# Fitting a nanobody to the helices of an HTH OST-type domain

How does a binder cover exposed aromatic and methionine side chains when charged residues, mostly acidic, lie among them? Burying a greasy surface is favorable, but burying a carboxylate without a hydrogen-bond partner is costly. That was the problem at this largely helical site on an HTH OST-type domain-containing protein from a Candidatus Bathyarchaeota archaeon.

Nothing here was measured: every structure and outcome is a computed prediction.

Target: MIGAYAIQAALADGATSTFLSYQRAVQPALPSAPSFEELQRATFRDMVKEAYKALKAEGVKDRQMCDGQIFMWLHDAYGFKASRADFKRMLIRAAEEDPEIQVSRDRSGILYVKVRSR

Starting nanobody: QVQLQESGGGLVQPGGSLRLSCAASGRTLSGNPMSWFRQAPGKEREFVAVAFAGGGSTFYADSVQGRFTVSRDDAKNTVYLQMNSLKPEDTAVYYCAIVRGFRGGRPSFYWGQGTQVTVSA

Computed backbone of the complex, before any changes:
Amino acid sequence: MIGAYAIQAALADGATSTFLSYQRAVQPALPSAPSFEELQRATFRDMVKEAYKALKAEGVKDRQMCDGQIFMWLHDAYGFKASRADFKRMLIRAAEEDPEIQVSRDRSGILYVKVRSR
Amino acid sequence: QVQLQESGGGLVQPGGSLRLSCAASGRTLSGNPMSWFRQAPGKEREFVAVAFAGGGSTFYADSVQGRFTVSRDDAKNTVYLQMNSLKPEDTAVYYCAIVRGFRGGRPSFYWGQGTQVTVSA
């Protein structure tokens, strides 16, 4: 993925083609590598999917697939640490970023997680 | 049935590097994370690193973050652990692992046989 952005007035036909080729090589922005924060969020989404898959394989029902259950699985499996408030925000964010992850909230504020296969 | 075999352990000086490999066989578990754990004498087995399938996502224990790199080659059904800047406290038997499920209120894994890493002068 290559490029940076700049927009310039067109020149004569030959110069315009060369100029635009030069701008693509120099100016069209390369898509940035993911930031450290984006990588952390992608990792978290993978963790949520794995915890869900493991819990489902052992018979945990969707109505039991709450934020606490997912957290305890991740903590016990991978030593994952977060406050409850942070974990809930991370789950909400993960559902916003990934259509495979669905999160709902009950009246008491407990979050429930469902992961759909594509 | 999954079988896991670690290799690449050995004796190394503090500050040194070592690369572990773990080959999975029996069945491919494509789509499954592959993990490293370690167990020092007299301690419980502890999580080290995991490489998730499909995206290259990785996650590390705090004690090894920045020094260890986990990677995988799905075509070879193999996970690697590059260990740099090794310290005496990294001395342990290293196990690779794949999630089996959730049992007795805890995650359960398929485990390899382990490979010894010893860091000493």
């Amino acid at each position: 993925m290559i490029g940076a952005y700049a927009i310039q007035a067109a020149l004569a036909d030959g110069a315009t083609s060369t100029f635009l080729s030069y701008q693509r090589a120099v100016q069209p922005a390369l898509p940035s590598a993911p930031s450290f924060e984006e990588l952390q969020r992608a990792t978290f989404r993978d963790m949520v999917k794995e915890a869900y898959k493991a819990l489902k394989a052992e018979g945990v029902k969707d109505r039991q697939m709450c934020d606490g259950q997912i957290f305890m699985w991740l903590h016990d499996a991978y030593g994952f640490k977060a406050s409850r408030a942070d974990f809930k925000r991370m789950l909400i964010r993960a559902a916003e970023e990934d259509p495979e992850i669905q999160v709902s909230r009950d009246r008491s504020g407990i979050l429930y997680v469902k992961v759909r296969s594509r | 049935q999954v079988q896991l075999q670690e290799s690449g352990g050995g004796l190394v000086q503090p500050g040194g590097s070592l690369r572990l490999s773990c080959a999975a066989s029996g069945r491919t578990l494509s789509g499954n994370p592959m993990s490293w754990f370690r167990q020092a004498p007299g301690k419980e087995r502890e999580f080290v690193a995991v490489a998730f399938a499909g995206g290259g996502s990785t996650f590390y224990a705090d004690s090894v973050q920045g020094r260890f790199t986990v990677s995988r080659d799905d075509a070879k059904n193999t996970v690697y652990l590059q260990m740099n800047s090794l310290k005496p406290e990294d001395t342990a038997v290293y196990y690779c692992a794949i999630v089996r499920g959730f049992r007795g209120g805890r995650p359960s894994f398929y485990w390899g046989q382990g490979t010894q890493v010893t860091v000493s002068a």

Numbering is sequential along each chain, not by an antibody scheme. Initially, the binder's framework Phe47 and CDR2 residues Val50, Phe52 and Phe59 gathered around target Tyr78, while CDR3 lay against target Trp73. All replacements were in the binder, and each variant was built on and compared with the template, the best design up to that point.

## 1. P33A/F102V

P33A/F102V made the nanobody more likely to bind, by the model, and became the template. In CDR1, Ala33 kept proline's contact with target Glu50. In CDR3, Val102 still met target Leu55 and Glu58, but traded Trp73 for Ala54. A smaller side chain may have seated more easily, though neither replacement was tested alone.

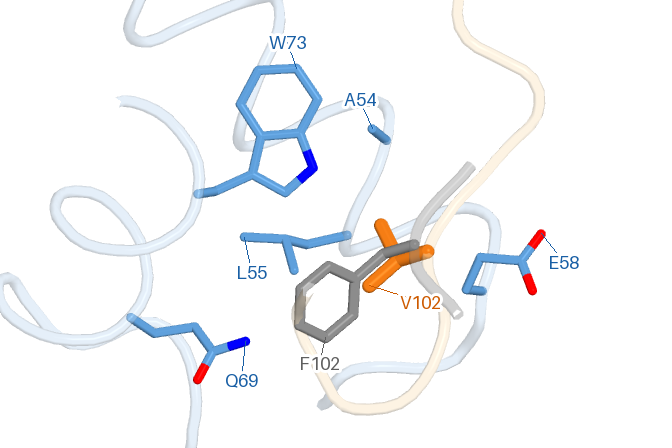
F102V, with the old side chain gray, the new one orange, and target Ala54, Leu55, Glu58, Gln69 and Trp73 blue. In every panel, a dashed line is a polar contact in that particular model; some don't hold up in repeat predictions, and the text doesn't count them.

## 2. L29I/N32E

With L29I/N32E, the modelled likelihood of binding rose, and both replacements were kept. CDR1 position 29 had no stable target contact before or after. Glu32 grazed target Lys53, which asparagine had not, and binder Val99 picked up target Glu50. Charge attraction to the lysine is plausible, but the pair's effects could not be separated.

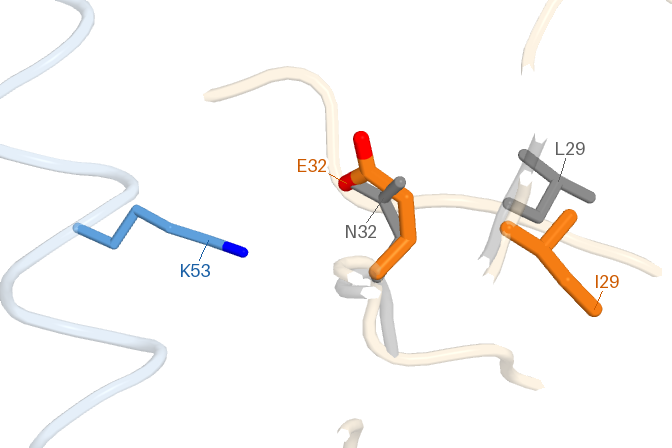
N32E and L29I, with target Lys53.

## 3. F109G

F109G was more likely to bind, by the model, and was carried forward. Removing this CDR3 ring gave up its contact with target Ala77. Binder Val102 left target Leu55 and settled against Trp73, Asp76 and Ala77, suggesting that the loop had gained room to repack. Binder Val99 lost target Glu50, and Gly31 lost its backbone hydrogen bond to target Lys53.

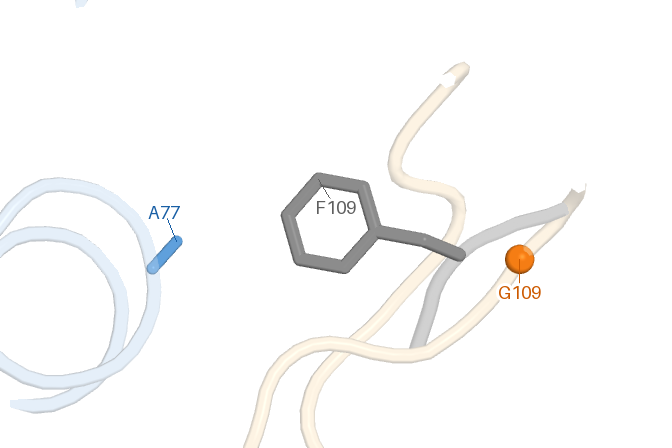
F109G, with target Ala77.

## 4. V50F/V102Y

V50F/V102Y was far less likely to bind, by the model. In the template, Val50 lay against target Tyr78, while Val102 added a backbone hydrogen bond to target Glu58 to its packing. The variant had no reliable pose. Either new ring might have crowded the interface.

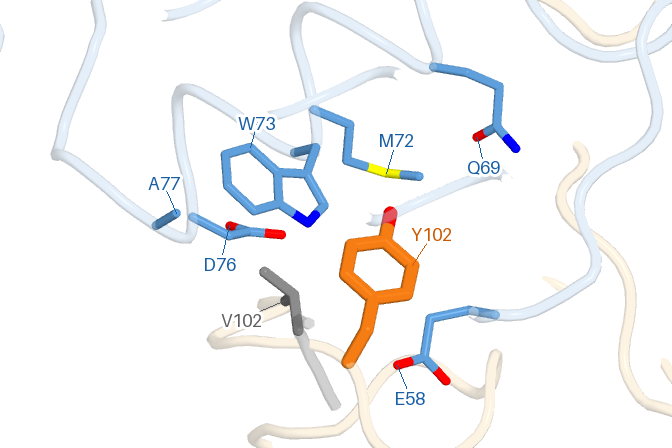
V102Y, with target Glu58, Gln69, Met72, Trp73, Asp76 and Ala77.

## 5. F52S/V102T

The model rated F52S/V102T much less likely to bind and could not place it confidently. Binder Phe52 had spanned target Asp46, Met47, Glu50 and Tyr78, a surface serine is too small to cover. Threonine kept valine's shape at 102 but brought a hydroxyl to a largely nonpolar contact. Either could have contributed.

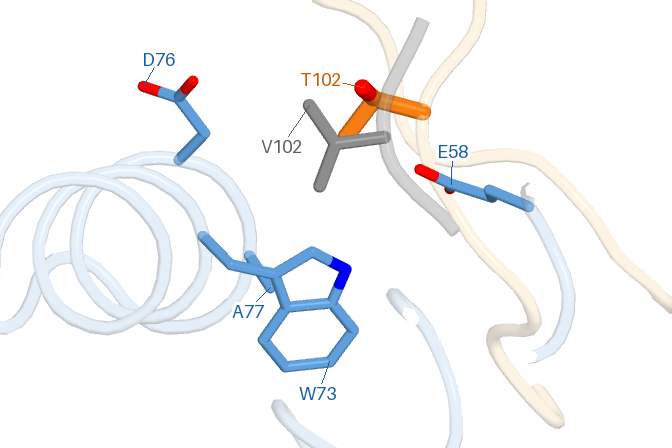
V102T laid onto the template's pose, with target Glu58, Trp73, Asp76 and Ala77.

## 6. F52M/G105S

F52M/G105S lowered the predicted chance of binding. Met52 retained target Asp46, Met47 and Glu50 but missed Tyr78, while CDR3 Ser105, like glycine, only brushed target Asp76. Binder Ser57 lost hydrogen bonds to target Thr43 and Asp46, and Phe59 lost Thr43. A flexible chain may have supported CDR2 less well than a flat ring.

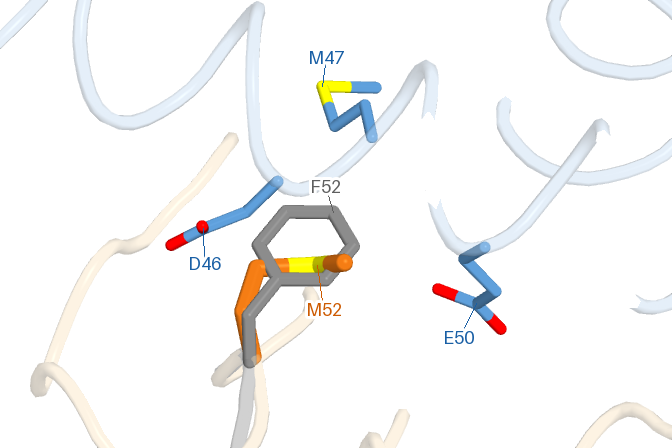
F52M, with the template laid onto the new pose, beside target Asp46, Met47 and Glu50.

## 7. V99I/V102I

V99I/V102I was about as likely to bind as the template, by the model, and was not adopted. Both isoleucines reproduced the valines' contacts, including those with target Trp73. There was apparently room for the extra carbons but little for them to gain.

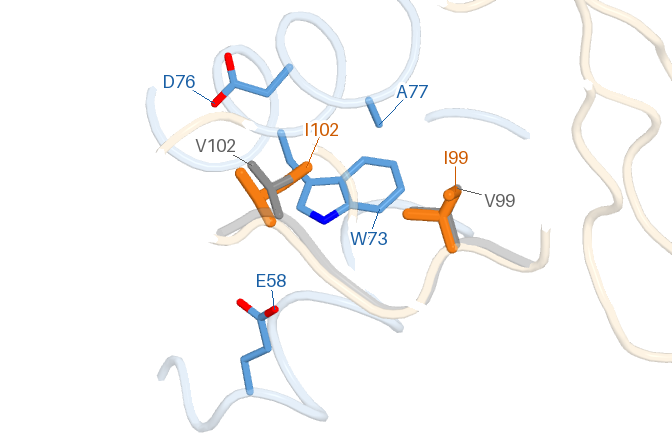
V102I and V99I, with the template laid onto the new pose, beside target Glu58, Trp73, Asp76 and Ala77.

## 8. G56D/G105H

After G56D/G105H, predicted binding was essentially unchanged, so the template stayed. His105 packed against target Asp76 and hydrogen-bonded to it. In CDR2, Asp56 lost glycine's faint contact with target Asp46, perhaps through charge repulsion. Binder Ser57 now packed against Asp46, but lost its backbone hydrogen bond there and its bond to Thr43. Gains and losses may have cancelled.

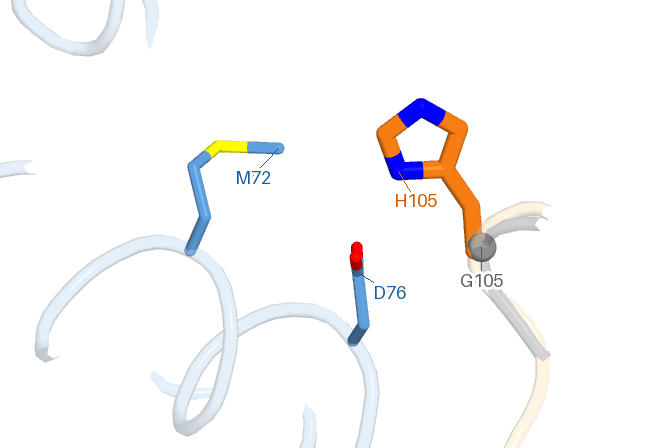
G105H, with the template laid onto the new pose, beside target Met72 and Asp76.

## 9. V50F

V50F alone was far less likely to bind, by the model, and yielded no trustworthy pose. The space where valine met target Tyr78 was probably too tight for a ring. This replacement could account for variant 4 by itself, leaving the effect of V102Y unknown.

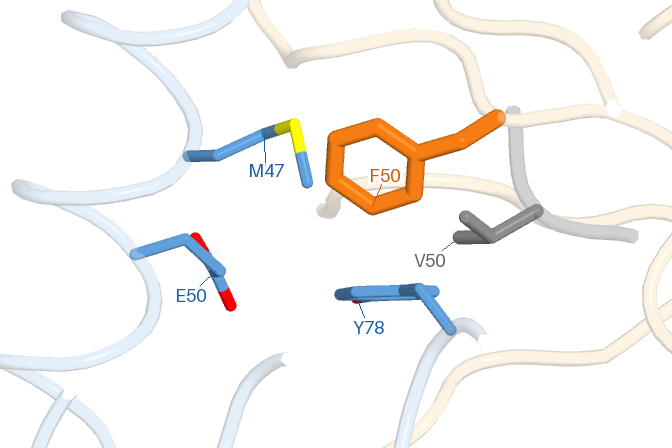
V50F, with target Met47, Glu50 and Tyr78.

## 10. R100V

R100V left the modelled likelihood of binding about level and was set aside. Arginine and valine at this CDR3 position both merely skimmed target Ala54 and Glu58, so the positive charge seemed to contribute little.

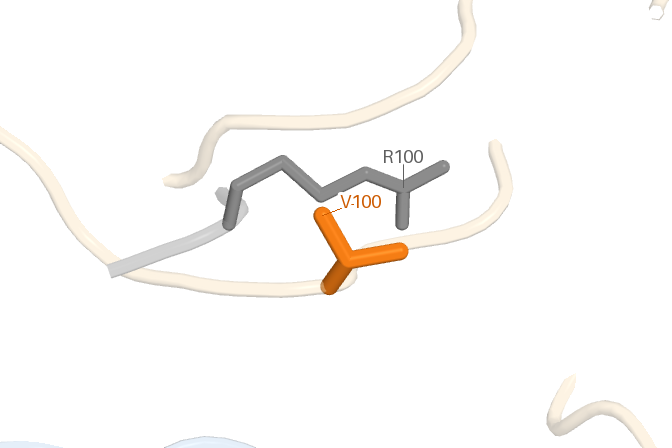
R100V, with no target residue near enough to draw.

## 11. F52W/V102L

By the model, F52W/V102L was much less likely to bind. Trp52 kept target Asp46 and Met47 and reached Thr43, but lost Glu50 and Tyr78. Leu102 preserved valine's packing without the backbone hydrogen bond to target Glu58. Binder Ala33 lost target Glu50 and Ser57 lost its backbone bond to Asp46, although Pro107 gained Ala77. The larger ring may have fitted poorly, but leucine could share the responsibility.

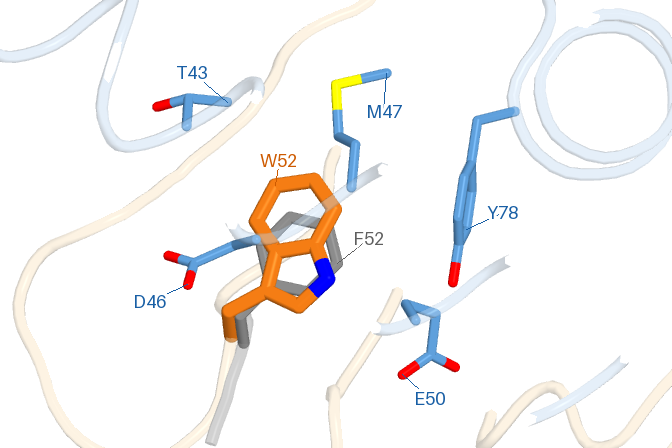
F52W, with target Thr43, Asp46, Met47, Glu50 and Tyr78.

## 12. F52L/G101I

F52L/G101I sharply reduced the predicted chance of binding, leaving no dependable pose. Leucine removed the ring that met target Tyr78. Isoleucine replaced a CDR3 glycine that had lightly touched target Glu58 and Trp73, and its branching may have restricted the loop.

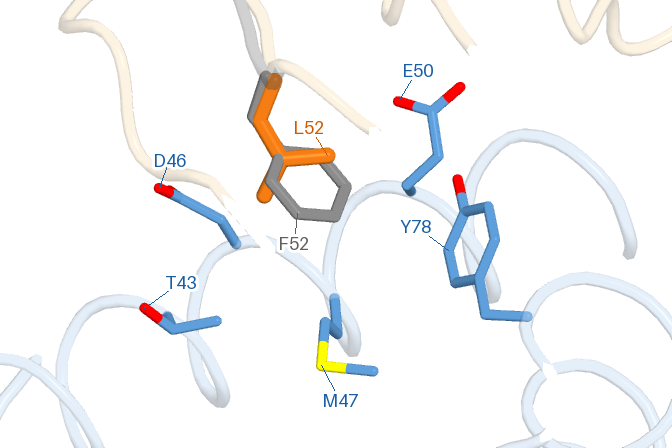
F52L laid onto the template's pose, with target Thr43, Asp46, Met47, Glu50 and Tyr78.

## 13. S35D

S35D was less likely to bind, by the model. Both side chains at this CDR1 position only grazed target Tyr78, so the contacts did not explain the drop. One possibility is the cost of partly burying a charge beside the aromatic cluster.

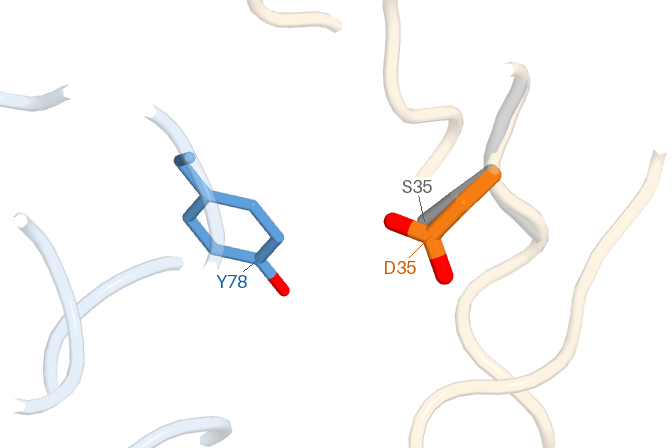
S35D, with the template laid onto the new pose, beside target Tyr78.

## 14. V50M/G105N

For V50M/G105N, the modelled likelihood of binding fell steeply. Met50 still met target Tyr78, and Asn105 stayed at the fringe of target Asp76. However, the pose shifted, and binder Phe52 lost target Glu50 and Tyr78. Crowding at position 50 would agree with V50F, though the asparagine was not ruled out.

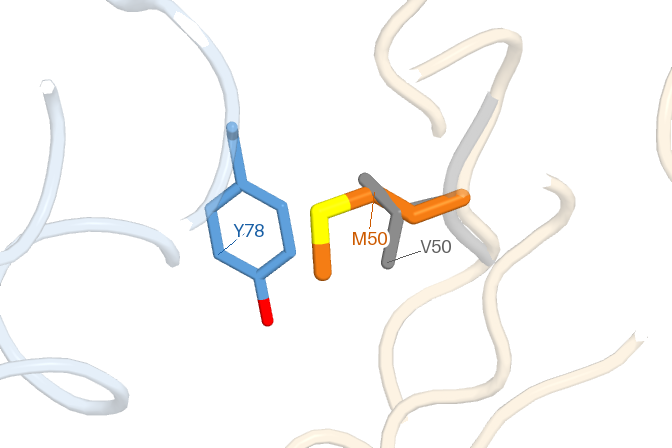
V50M, with the template laid onto the new pose, beside target Tyr78.

## 15. G101H

G101H came out about as likely to bind, by the model, and was not retained. Histidine turned glycine's glancing contact with target Glu58 into packing and a hydrogen bond. An exposed carboxylate is already well served by water, which may explain why the bond bought nothing.

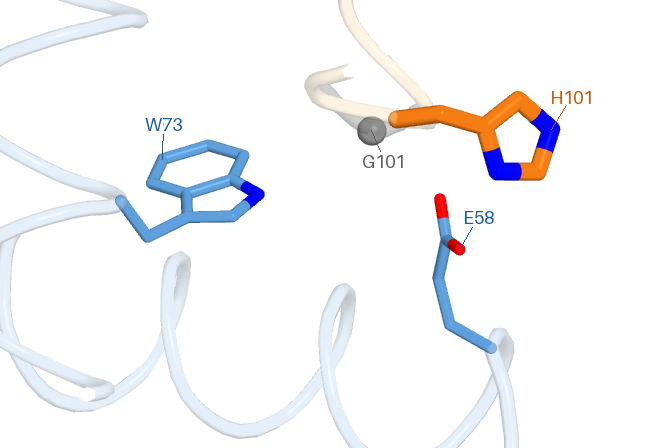
G101H, with target Glu58 and Trp73.

## 16. R100Q

R100Q made no appreciable difference to predicted binding, and the template stood. Glutamine remained as marginal to target Ala54 and Glu58 as arginine, although binder Ser57 lost its hydrogen bond to target Thr43. As with valine, the charge appeared dispensable.

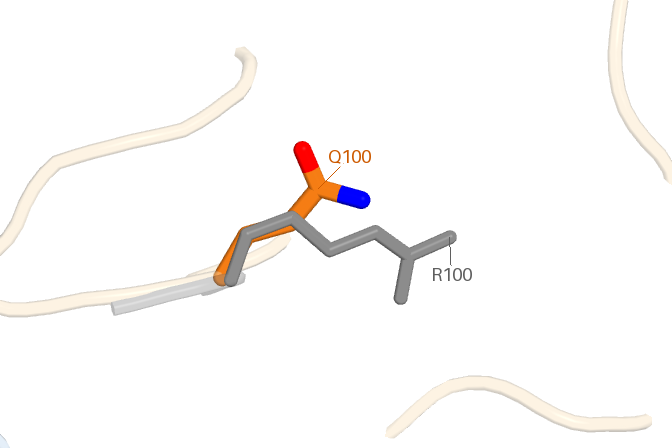
R100Q, with no target residue within drawing range.

## 17. G31F/F52Q

G31F/F52Q was far less likely to bind, by the model, which found no convincing pose. Phenylalanine added bulk where CDR1 Gly31 had just reached target Lys53, and glutamine put a polar amide in place of the ring against target Met47 and Tyr78. Either might have disrupted the fit.

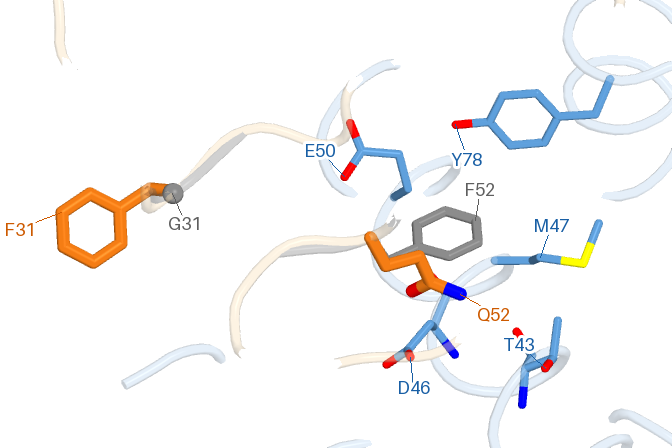
F52Q and G31F laid onto the template's pose, with target Thr43, Asp46, Met47, Glu50 and Tyr78.

## 18. F52L

On its own, F52L made binding less likely in the model. Leucine held target Asp46 and Met47 but lost Glu50 and Tyr78. Binder Ser57 exchanged hydrogen bonds to target Thr43 and Asp46 for packing on Asp46, and Phe59 lost Thr43. New contacts from binder Gly31 to target Lys53 and from Val99 to Tyr78 did not compensate. Hydrophobicity alone seemed insufficient here, and the steeper fall in variant 12 suggests that G101I added harm.

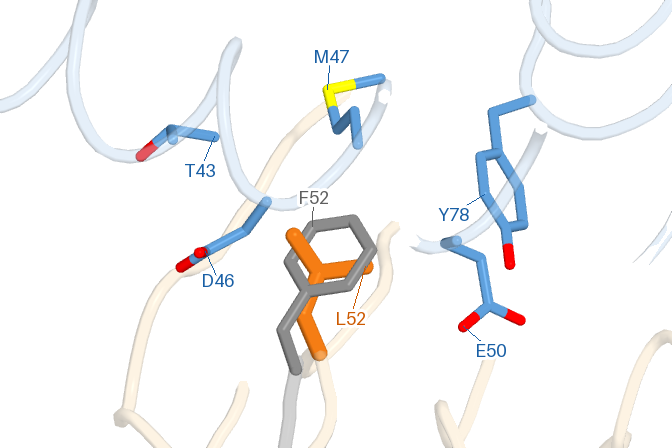
F52L, with target Thr43, Asp46, Met47, Glu50 and Tyr78.

## What the predictions favor

The best design was variant 3, carrying L29I/N32E/P33A/F102V/F109G. By the model, it was far more likely to bind than the starting nanobody, and its interface was confidently predicted.

Final nanobody: QVQLQESGGGLVQPGGSLRLSCAASGRTISGEAMSWFRQAPGKEREFVAVAFAGGGSTFYADSVQGRFTVSRDDAKNTVYLQMNSLKPEDTAVYYCAIVRGVRGGRPSGYWGQGTQVTVSA

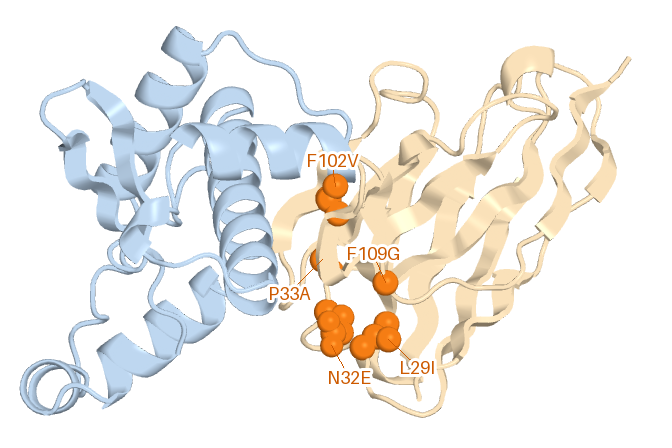
The final complex, with the target pale blue, the binder pale orange and side chains that differ from the start as orange spheres.

The predictions favor surrounding target Tyr78 with binder Phe47, a compact Val50, Phe52 and Phe59, the last two also covering target Met47. Phenylalanine suited position 52 best: every variant replacing it fared worse, though only leucine was tested alone. Nearby, binder Ser57 supplied hydrogen bonds to target Thr43 and Asp46, and Ala33 rested against target Glu50.

At target Trp73, the predictions favor valine or isoleucine at binder positions 99 and 102, with the backbone of 102 bonded to target Glu58, and glycine over phenylalanine at 109. Position 100 was tolerant, and extra hydrogen bonds at the acidic rim brought no net gain. They argue against bulk at binder position 50, aspartate at 35, and anything that pulls position 52 away from target Tyr78.